Nanobody substitutions against a putative pterin-4-alpha-carbinolamine dehydratase

Our target was a putative pterin-4-alpha-carbinolamine dehydratase from Actinomycetes, possibly a single domain of it: MPELLSQDTIENRLAELEDWHYRDSAVHKTWKLKGFLTAMSFANAIAHLANEADHHPDLSVHDYNRLTVRITTHSAGGVTENDLTMAERIERLRHGG

We started from this nanobody, numbered sequentially along its chain: QVQLQESGGGLVQAGGSLRLSCAASGRTDSINTMGWFRQAPGKEREFVAAIYWSSGITKYVDSVKGRFTISRDNSKNTVYLEMNSLKPEDTAVYYCGASKAITLGPRSIDLFDYWGQGTQVTVSS

In silico complex, binder last:
Amino acid sequence: MPELLSQDTIENRLAELEDWHYRDSAVHKTWKLKGFLTAMSFANAIAHLANEADHHPDLSVHDYNRLTVRITTHSAGGVTENDLTMAERIERLRHGG
Amino acid sequence: QVQLQESGGGLVQAGGSLRLSCAASGRTDSINTMGWFRQAPGKEREFVAAIYWSSGITKYVDSVKGRFTISRDNSKNTVYLEMNSLKPEDTAVYYCGASKAITLGPRSIDLFDYWGQGTQVTVSS
């Protein structure tokens, strides 16, 4: 069973990630992208990653060119190592990794 | 339901120092980040510094690094901004903010839920 991370652990991990935030028992980031198709393309890349990891964030393409990703572990009631690992993988995807 | 009370602003000569304080009251148990923003005349409110309440991890805007220090006293629900080597370009209204989010940096302003009234800092040459 995945364990909830302590607030200190979340703080330390988020300090190393650009513009990721913790609120309401989840970690979030919003990207402003070039256009709607770019936002949808990035969301689709994240969807493939999520299926590979068997861990699925909430995705929202909104306001034409914004993508919000929200990651939490529902069975644990909050943020676990799986959630932060997914955030890190999404960042590597964005940076060509 | 969270109130922020700022103090410590004033007039100081360039090269001088000031210490700002911001005391939080009310339902503060959900606050995870506190910070300082500033607004100069004719400019947008900008990030200055923030601190995570639990771990004490800090972040500063580049223009104040090495001159300003943010700190907190958890027993008093208070955050401080020690400002040294002040320059005329530091002149602004300084606002204390508090957030339910764990969030740092220049793009965090929209995640701050509570704001103080602001305190004027004026640095004369």

All structures and binding changes here were computed, and none was confirmed by measurement.

With L111→F in CDR3, the binder was predicted to grip the target about the same. Leucine lay against the target's H21, with its backbone hydrogen-bonded to R23. Phenylalanine kept both and also leaned on R23, to no clear benefit. The starting design remained the parent sequence.

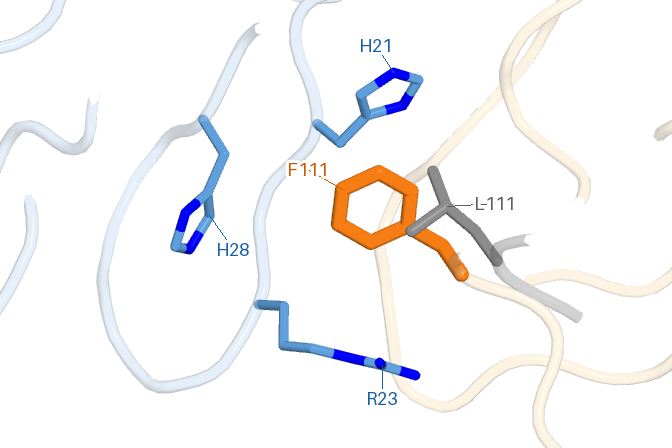
L111→F beside target H21, R23 and H28, with the old side chain in gray, the new one in orange and the target's residues in blue. In every panel, a dashed line is a polar contact in that particular model; the discussion ignores those that don't recur across predictions.

Next we evaluated R107→M, also in CDR3. This binder was predicted to bind far more weakly than the parent sequence. Arginine had formed salt bridges with the target's E18 and D19, and the variant had no dependable pose. A greasy side chain probably suited that acidic loop poorly, and we discarded it.

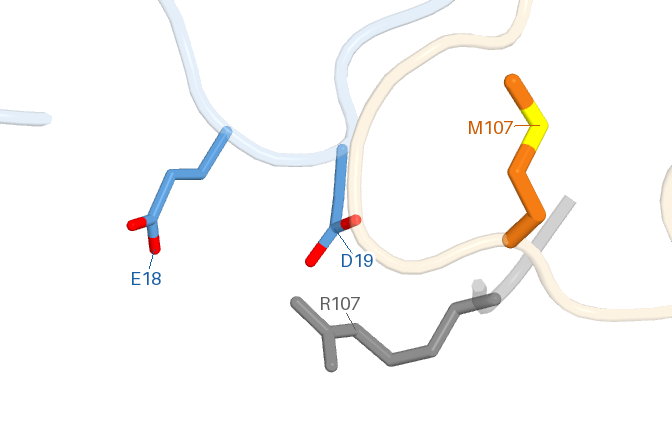
R107→M near target E18 and D19.

Once S30→I, N32→L, S54→R and L111→F went in together, the binder was expected to bind more tightly. In CDR1, position 30 made no lasting contact either way, while position 32 traded a hydrogen bond to the target's Q7 for packing against Y22. In CDR2, position 54 stayed against Q7, and its hydrogen bond to the target's D8 became a salt bridge. F111 behaved as before, and the binder's I102 lost touch with Q7. No single substitution could claim the gain, and all four entered the parent sequence.

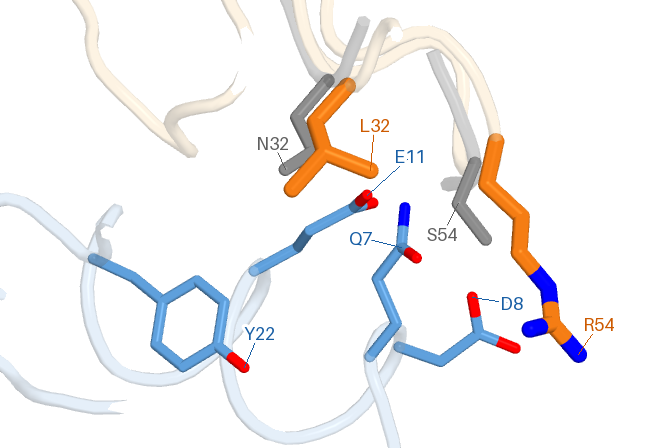
S54→R and N32→L with target Q7, D8, E11 and Y22.

With S55→D, R107→K, S108→A and F111→A, the predicted grip was far worse, and we set them aside. No reliable pose emerged. Aspartate put a negative charge where serine had hydrogen-bonded to the target's acidic E11, and alanine removed the ring covering H21 and R23. Either might have hurt, as might the changes beside target D19 and H21 at binder positions 107 and 108.

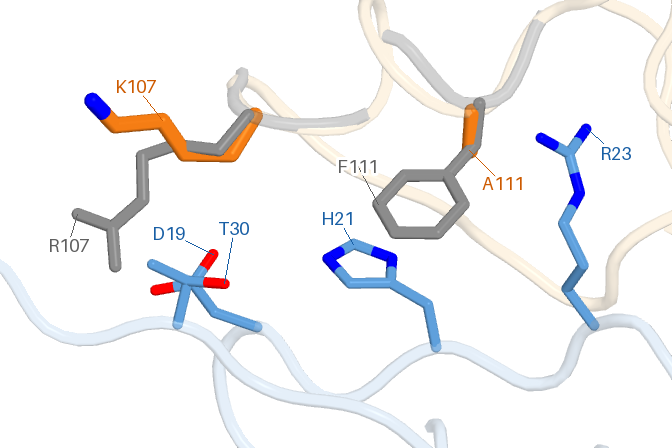
R107→K and F111→A laid onto the earlier design's pose, near target D19, H21, R23 and T30.

We then evaluated Y52→L in CDR2, and the computed binding was stronger than that of the parent sequence. Both side chains rested on E11 in the target's helix, so the contacts did not explain the gain. Perhaps the smaller one fitted more comfortably. L52 was carried forward.

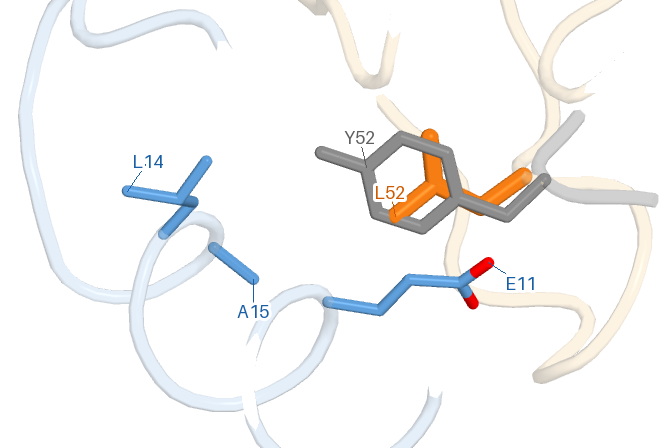
Y52→L beside target E11, L14 and A15.

Once S55→L, I102→R, L104→F and S108→G were introduced, the binder was predicted to hold far more loosely. It could not be placed with confidence, and we kept none of them. The binder's I102 had nestled among target I10, E11, L14 and Y22, a largely nonpolar site likely to disfavor arginine. Leucine also removed the S55 hydroxyl facing the target's E11. The effects of the other two substitutions could not be separated out.

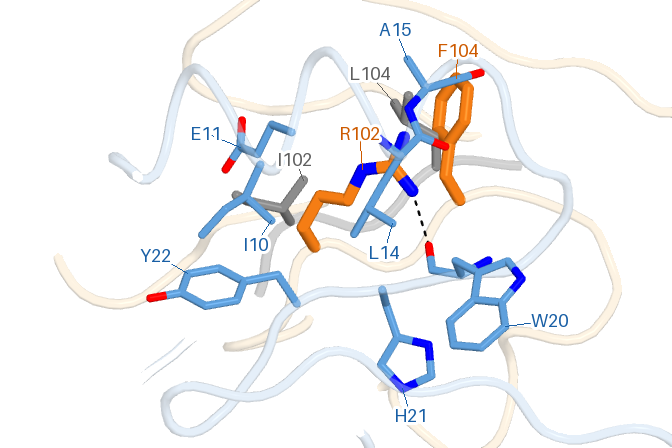
I102→R and L104→F with target I10, E11, L14, A15, W20, H21 and Y22.

With L32→R, L52→H, K59→D and R107→Y, the modelled grip was far worse, and the pose was again uncertain. The leucines that had touched target Y22 and E11 became polar, position 59 turned negative near the target's E18, and the salt bridge to D19 was given up. Any of these could have contributed. The parent sequence stood.

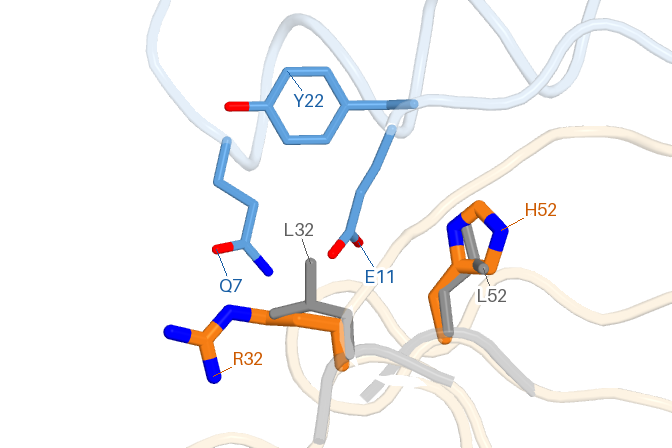
L32→R and L52→H laid onto the earlier design's pose, near target Q7, E11 and Y22.

The next round evaluated R107→S, which was predicted to bind about as strongly as the parent sequence. Serine replaced the salt bridge to the target's D19 with hydrogen bonds to D19 and H21. Elsewhere, binder L32 and S55 stopped packing against Y22 and E11, respectively. Set beside methionine, this suggested that well-placed polar bonds could stand in for charge here. We retained arginine.

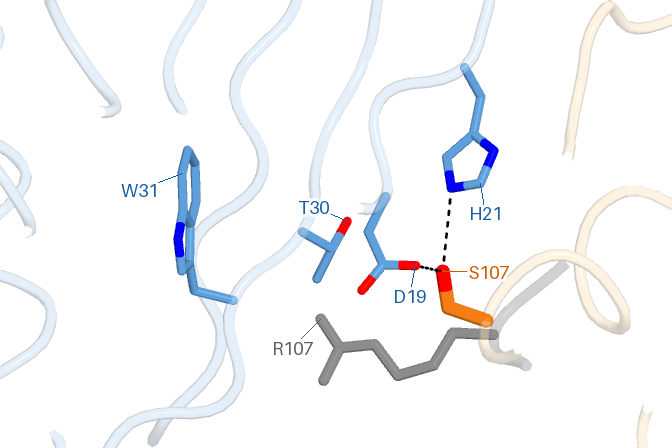
R107→S with target D19, H21, T30 and W31.

Once S55→K, A101→F, F111→W and D113→Q were made, the expected binding was far looser. Lysine abandoned the hydrogen bonds to the target's E11 for contact with D8, and glutamine lost the salt bridge to R23. F101 stayed against R23, while W111 gave up the backbone bond to R23, hydrogen-bonded to H21 and reached H28. Binder R54 and K59 gained polar contacts, but L32 left target Y22, and I102 left I10 and L14. The new contacts apparently could not repay the losses, and we dropped the variant.

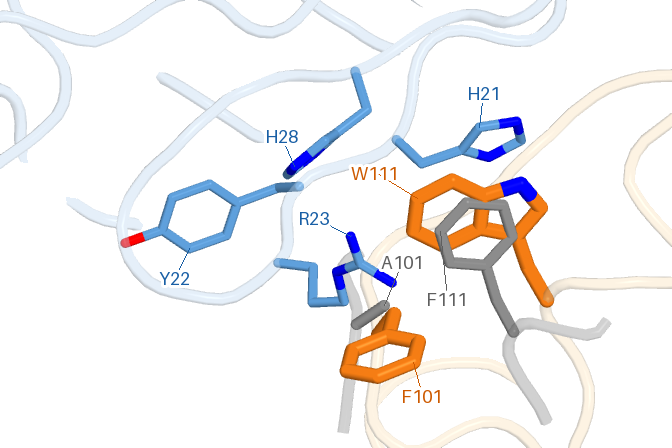
F111→W and A101→F near target H21, Y22, R23 and H28.

With S55→R alone, the binder was predicted to grip far worse. Arginine lay against the target's D8 and E11 but lost serine's hydrogen bonds to E11, and binder L32 shifted from Y22 to Q7. Opposite charge seemed no replacement for a short, well-positioned hydroxyl, so serine stayed.

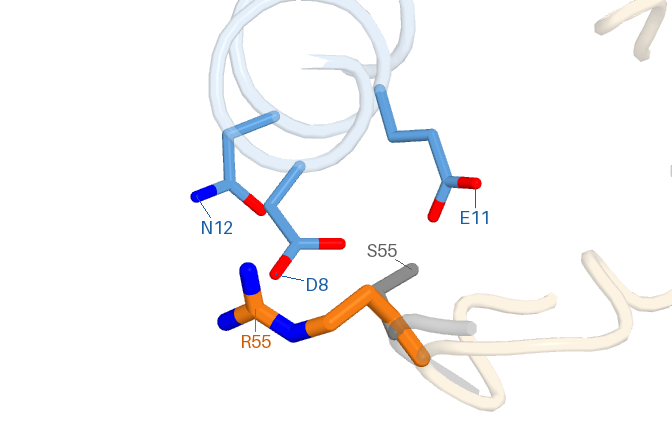
S55→R beside target D8, E11 and N12.

We evaluated S99→N in CDR3, and the predicted binding was far weaker. Both residues only grazed the target's R23, leaving the loss unexplained by contacts. The larger side chain may have disturbed the binder's loop, and we did not keep it.

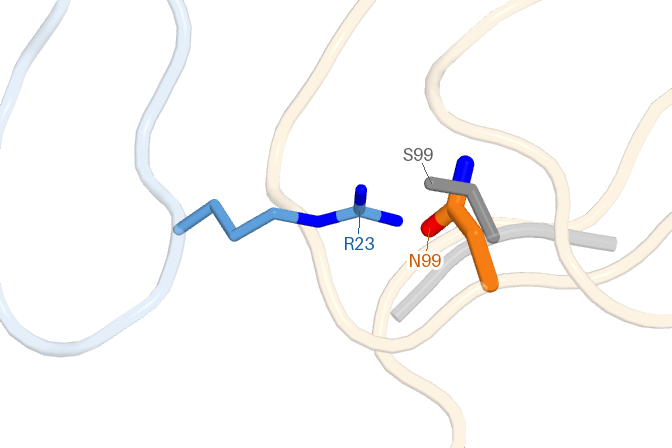
S99→N near target R23.

Once D113→E was in place, the binder was expected to bind much as before. Aspartate had formed a salt bridge with the target's R23, whereas the longer glutamate merely brushed it. That bridge appeared dispensable, at least with the negative charge preserved. The parent sequence kept aspartate.

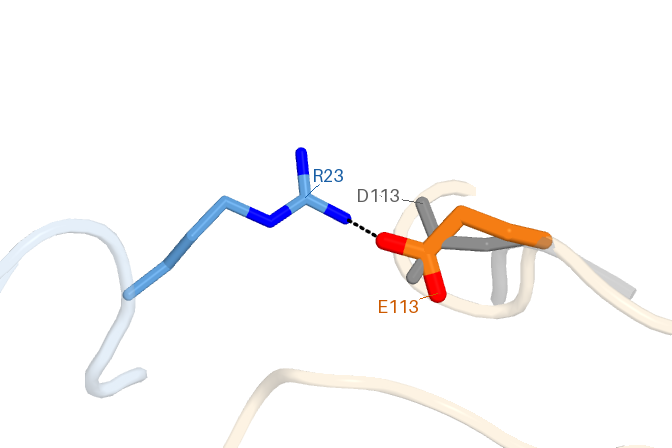
D113→E near target R23.

With L32→I, L52→M, I102→V and T103→L, the computed grip was far worse, with no trustworthy pose. Valine shortened the side chain in the target's I10, L14 and Y22 patch, and leucine removed the hydroxyl that could hydrogen-bond to H21. Positions 32 and 52 changed shape too, so the cause remained open. None was retained.

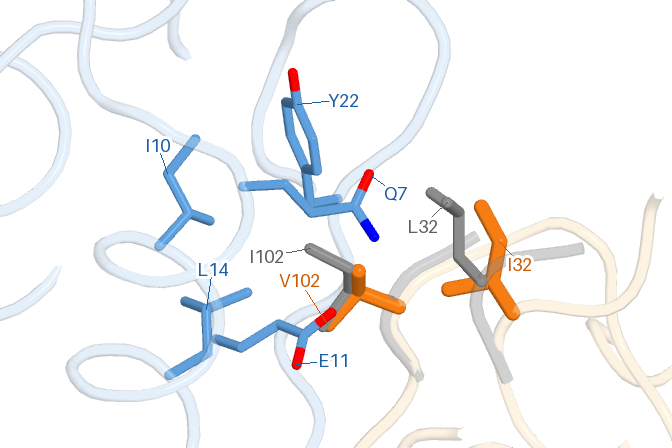
I102→V and L32→I with target Q7, I10, E11, L14 and Y22.

We next evaluated R54→F, predicted to bind more weakly than the parent sequence. Both residues rested on the target's Q7, and this model of the parent sequence lacked the earlier salt bridge to D8. The contacts therefore explained little, although a polar side chain plausibly suited the acidic surroundings better. Arginine remained.

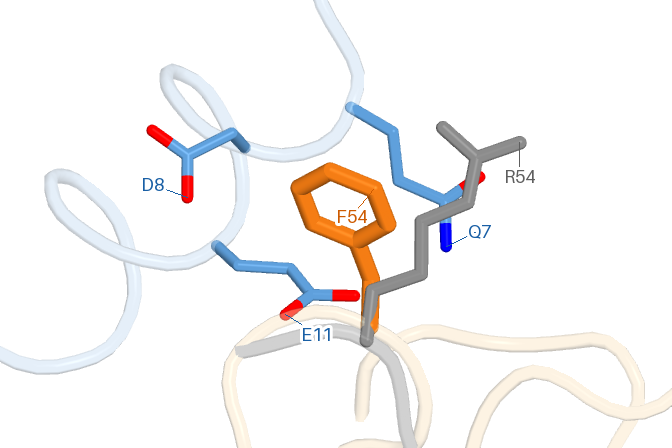
R54→F beside target Q7, D8 and E11.

Once S55→Y was introduced, the predicted hold was far looser, and no convincing pose was found. Tyrosine has a hydroxyl too, but at the end of a bulky ring, probably unable to meet the target's E11 as serine did. We rejected it.

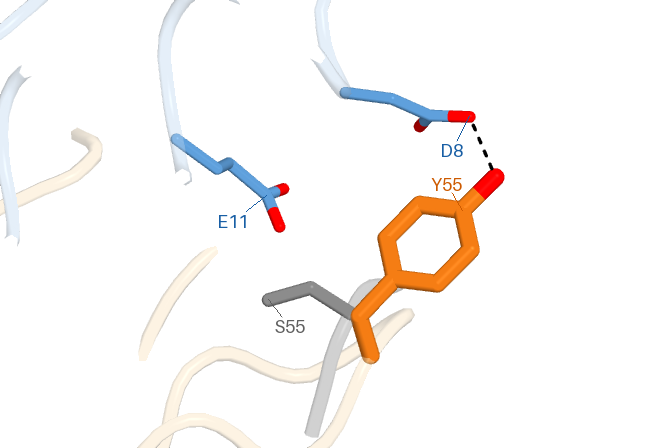
S55→Y near target D8 and E11.

With L104→F alone in CDR3, the binder was predicted to grip better. Leucine had touched the target's A15, and phenylalanine covered L14 as well, probably burying more of the helix's nonpolar face. Binder R54 gained a backbone hydrogen bond to E11, and K59 settled against A15 and bonded to its backbone. A substitution from an earlier unsuccessful group thus helped on its own, and it joined the parent sequence.

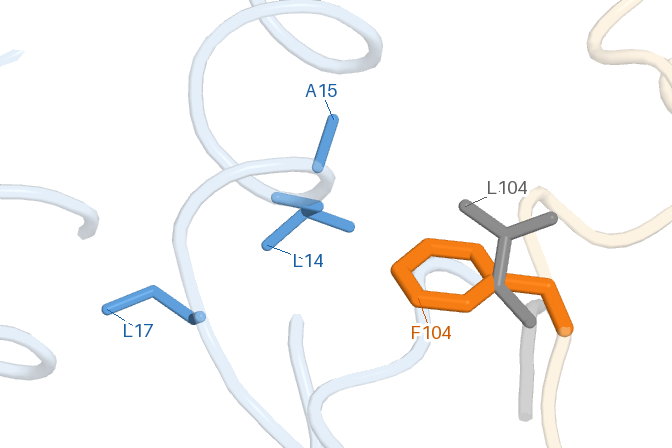
L104→F with target L14, A15 and L17.

We evaluated S55→R again on this updated parent sequence, and the predicted binding was far weaker. Arginine touched the target's D8 and kept the backbone hydrogen bond to E11, but lost the side-chain bond and packing there. A salt bridge from binder R54 to D8 evidently did not compensate, and serine stayed.

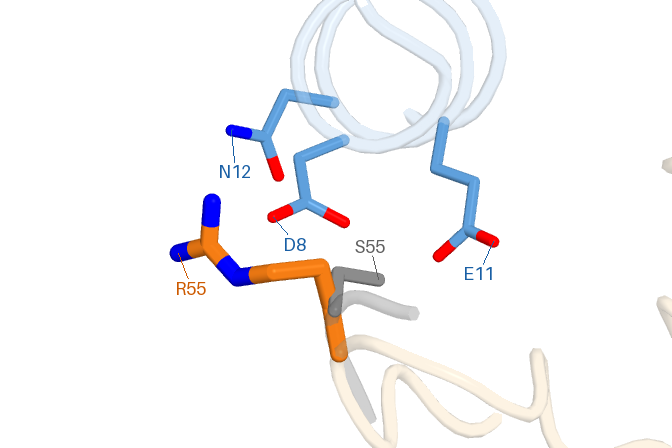
S55→R near target D8, E11 and N12.

Once L52→S, R54→S, I102→L and T103→A were combined, the binder was expected to bind far more loosely, and its pose was unresolved. The serines trimmed side chains lying along target Q7, D8 and E11, leucine reshaped the contact with I10, L14 and Y22, and alanine removed the hydroxyl facing H21. We could not apportion the loss, and kept the parent sequence.

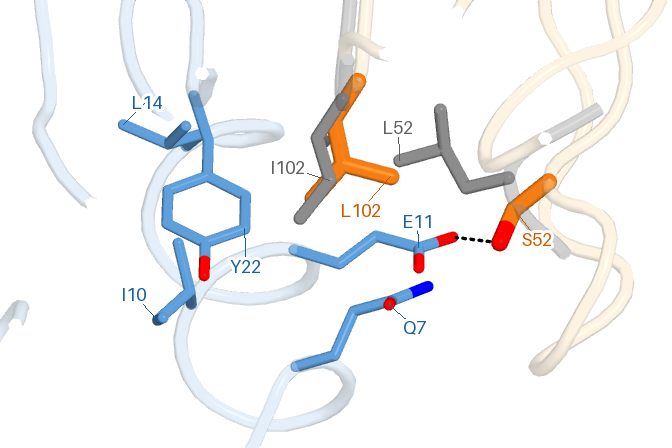
I102→L and L52→S with target Q7, I10, E11, L14 and Y22.

The best design overall carried S30→I, N32→L, Y52→L, S54→R, L104→F and L111→F. It had a confidently modelled interface and was predicted to bind far better than the starting nanobody: QVQLQESGGGLVQAGGSLRLSCAASGRTDIILTMGWFRQAPGKEREFVAAILWRSGITKYVDSVKGRFTISRDNSKNTVYLEMNSLKPEDTAVYYCGASKAITFGPRSIDFFDYWGQGTQVTVSS

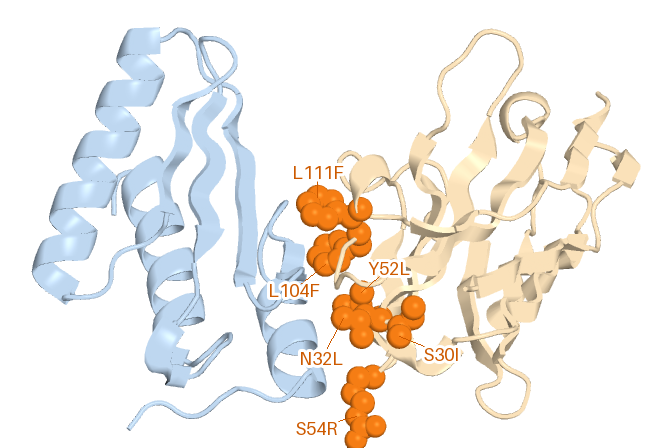
The whole final complex, with the target in pale blue, the binder in pale orange and side chains that differ from the start as orange spheres.

So what did this target want? Along its helix, the predictions favored a small serine at binder position 55 to hydrogen-bond with E11, leucine over tyrosine at 52, arginine over phenylalanine at 54 near Q7 and D8, and phenylalanine at 104 over L14 and A15. They also favored keeping binder I102 among target I10, L14 and Y22, with its backbone paired to Y22, and T103 bonded to H21, although these two were only ever changed in groups.

At the target's acidic loop, position 107 did best with arginine or serine, both able to bond to D19. Position 111 accepted leucine or phenylalanine against H21, and 113 accepted either acidic residue near R23. The predictions argued most clearly against bulk at 55, methionine at 107 and asparagine at 99, even though that last position scarcely touched the target.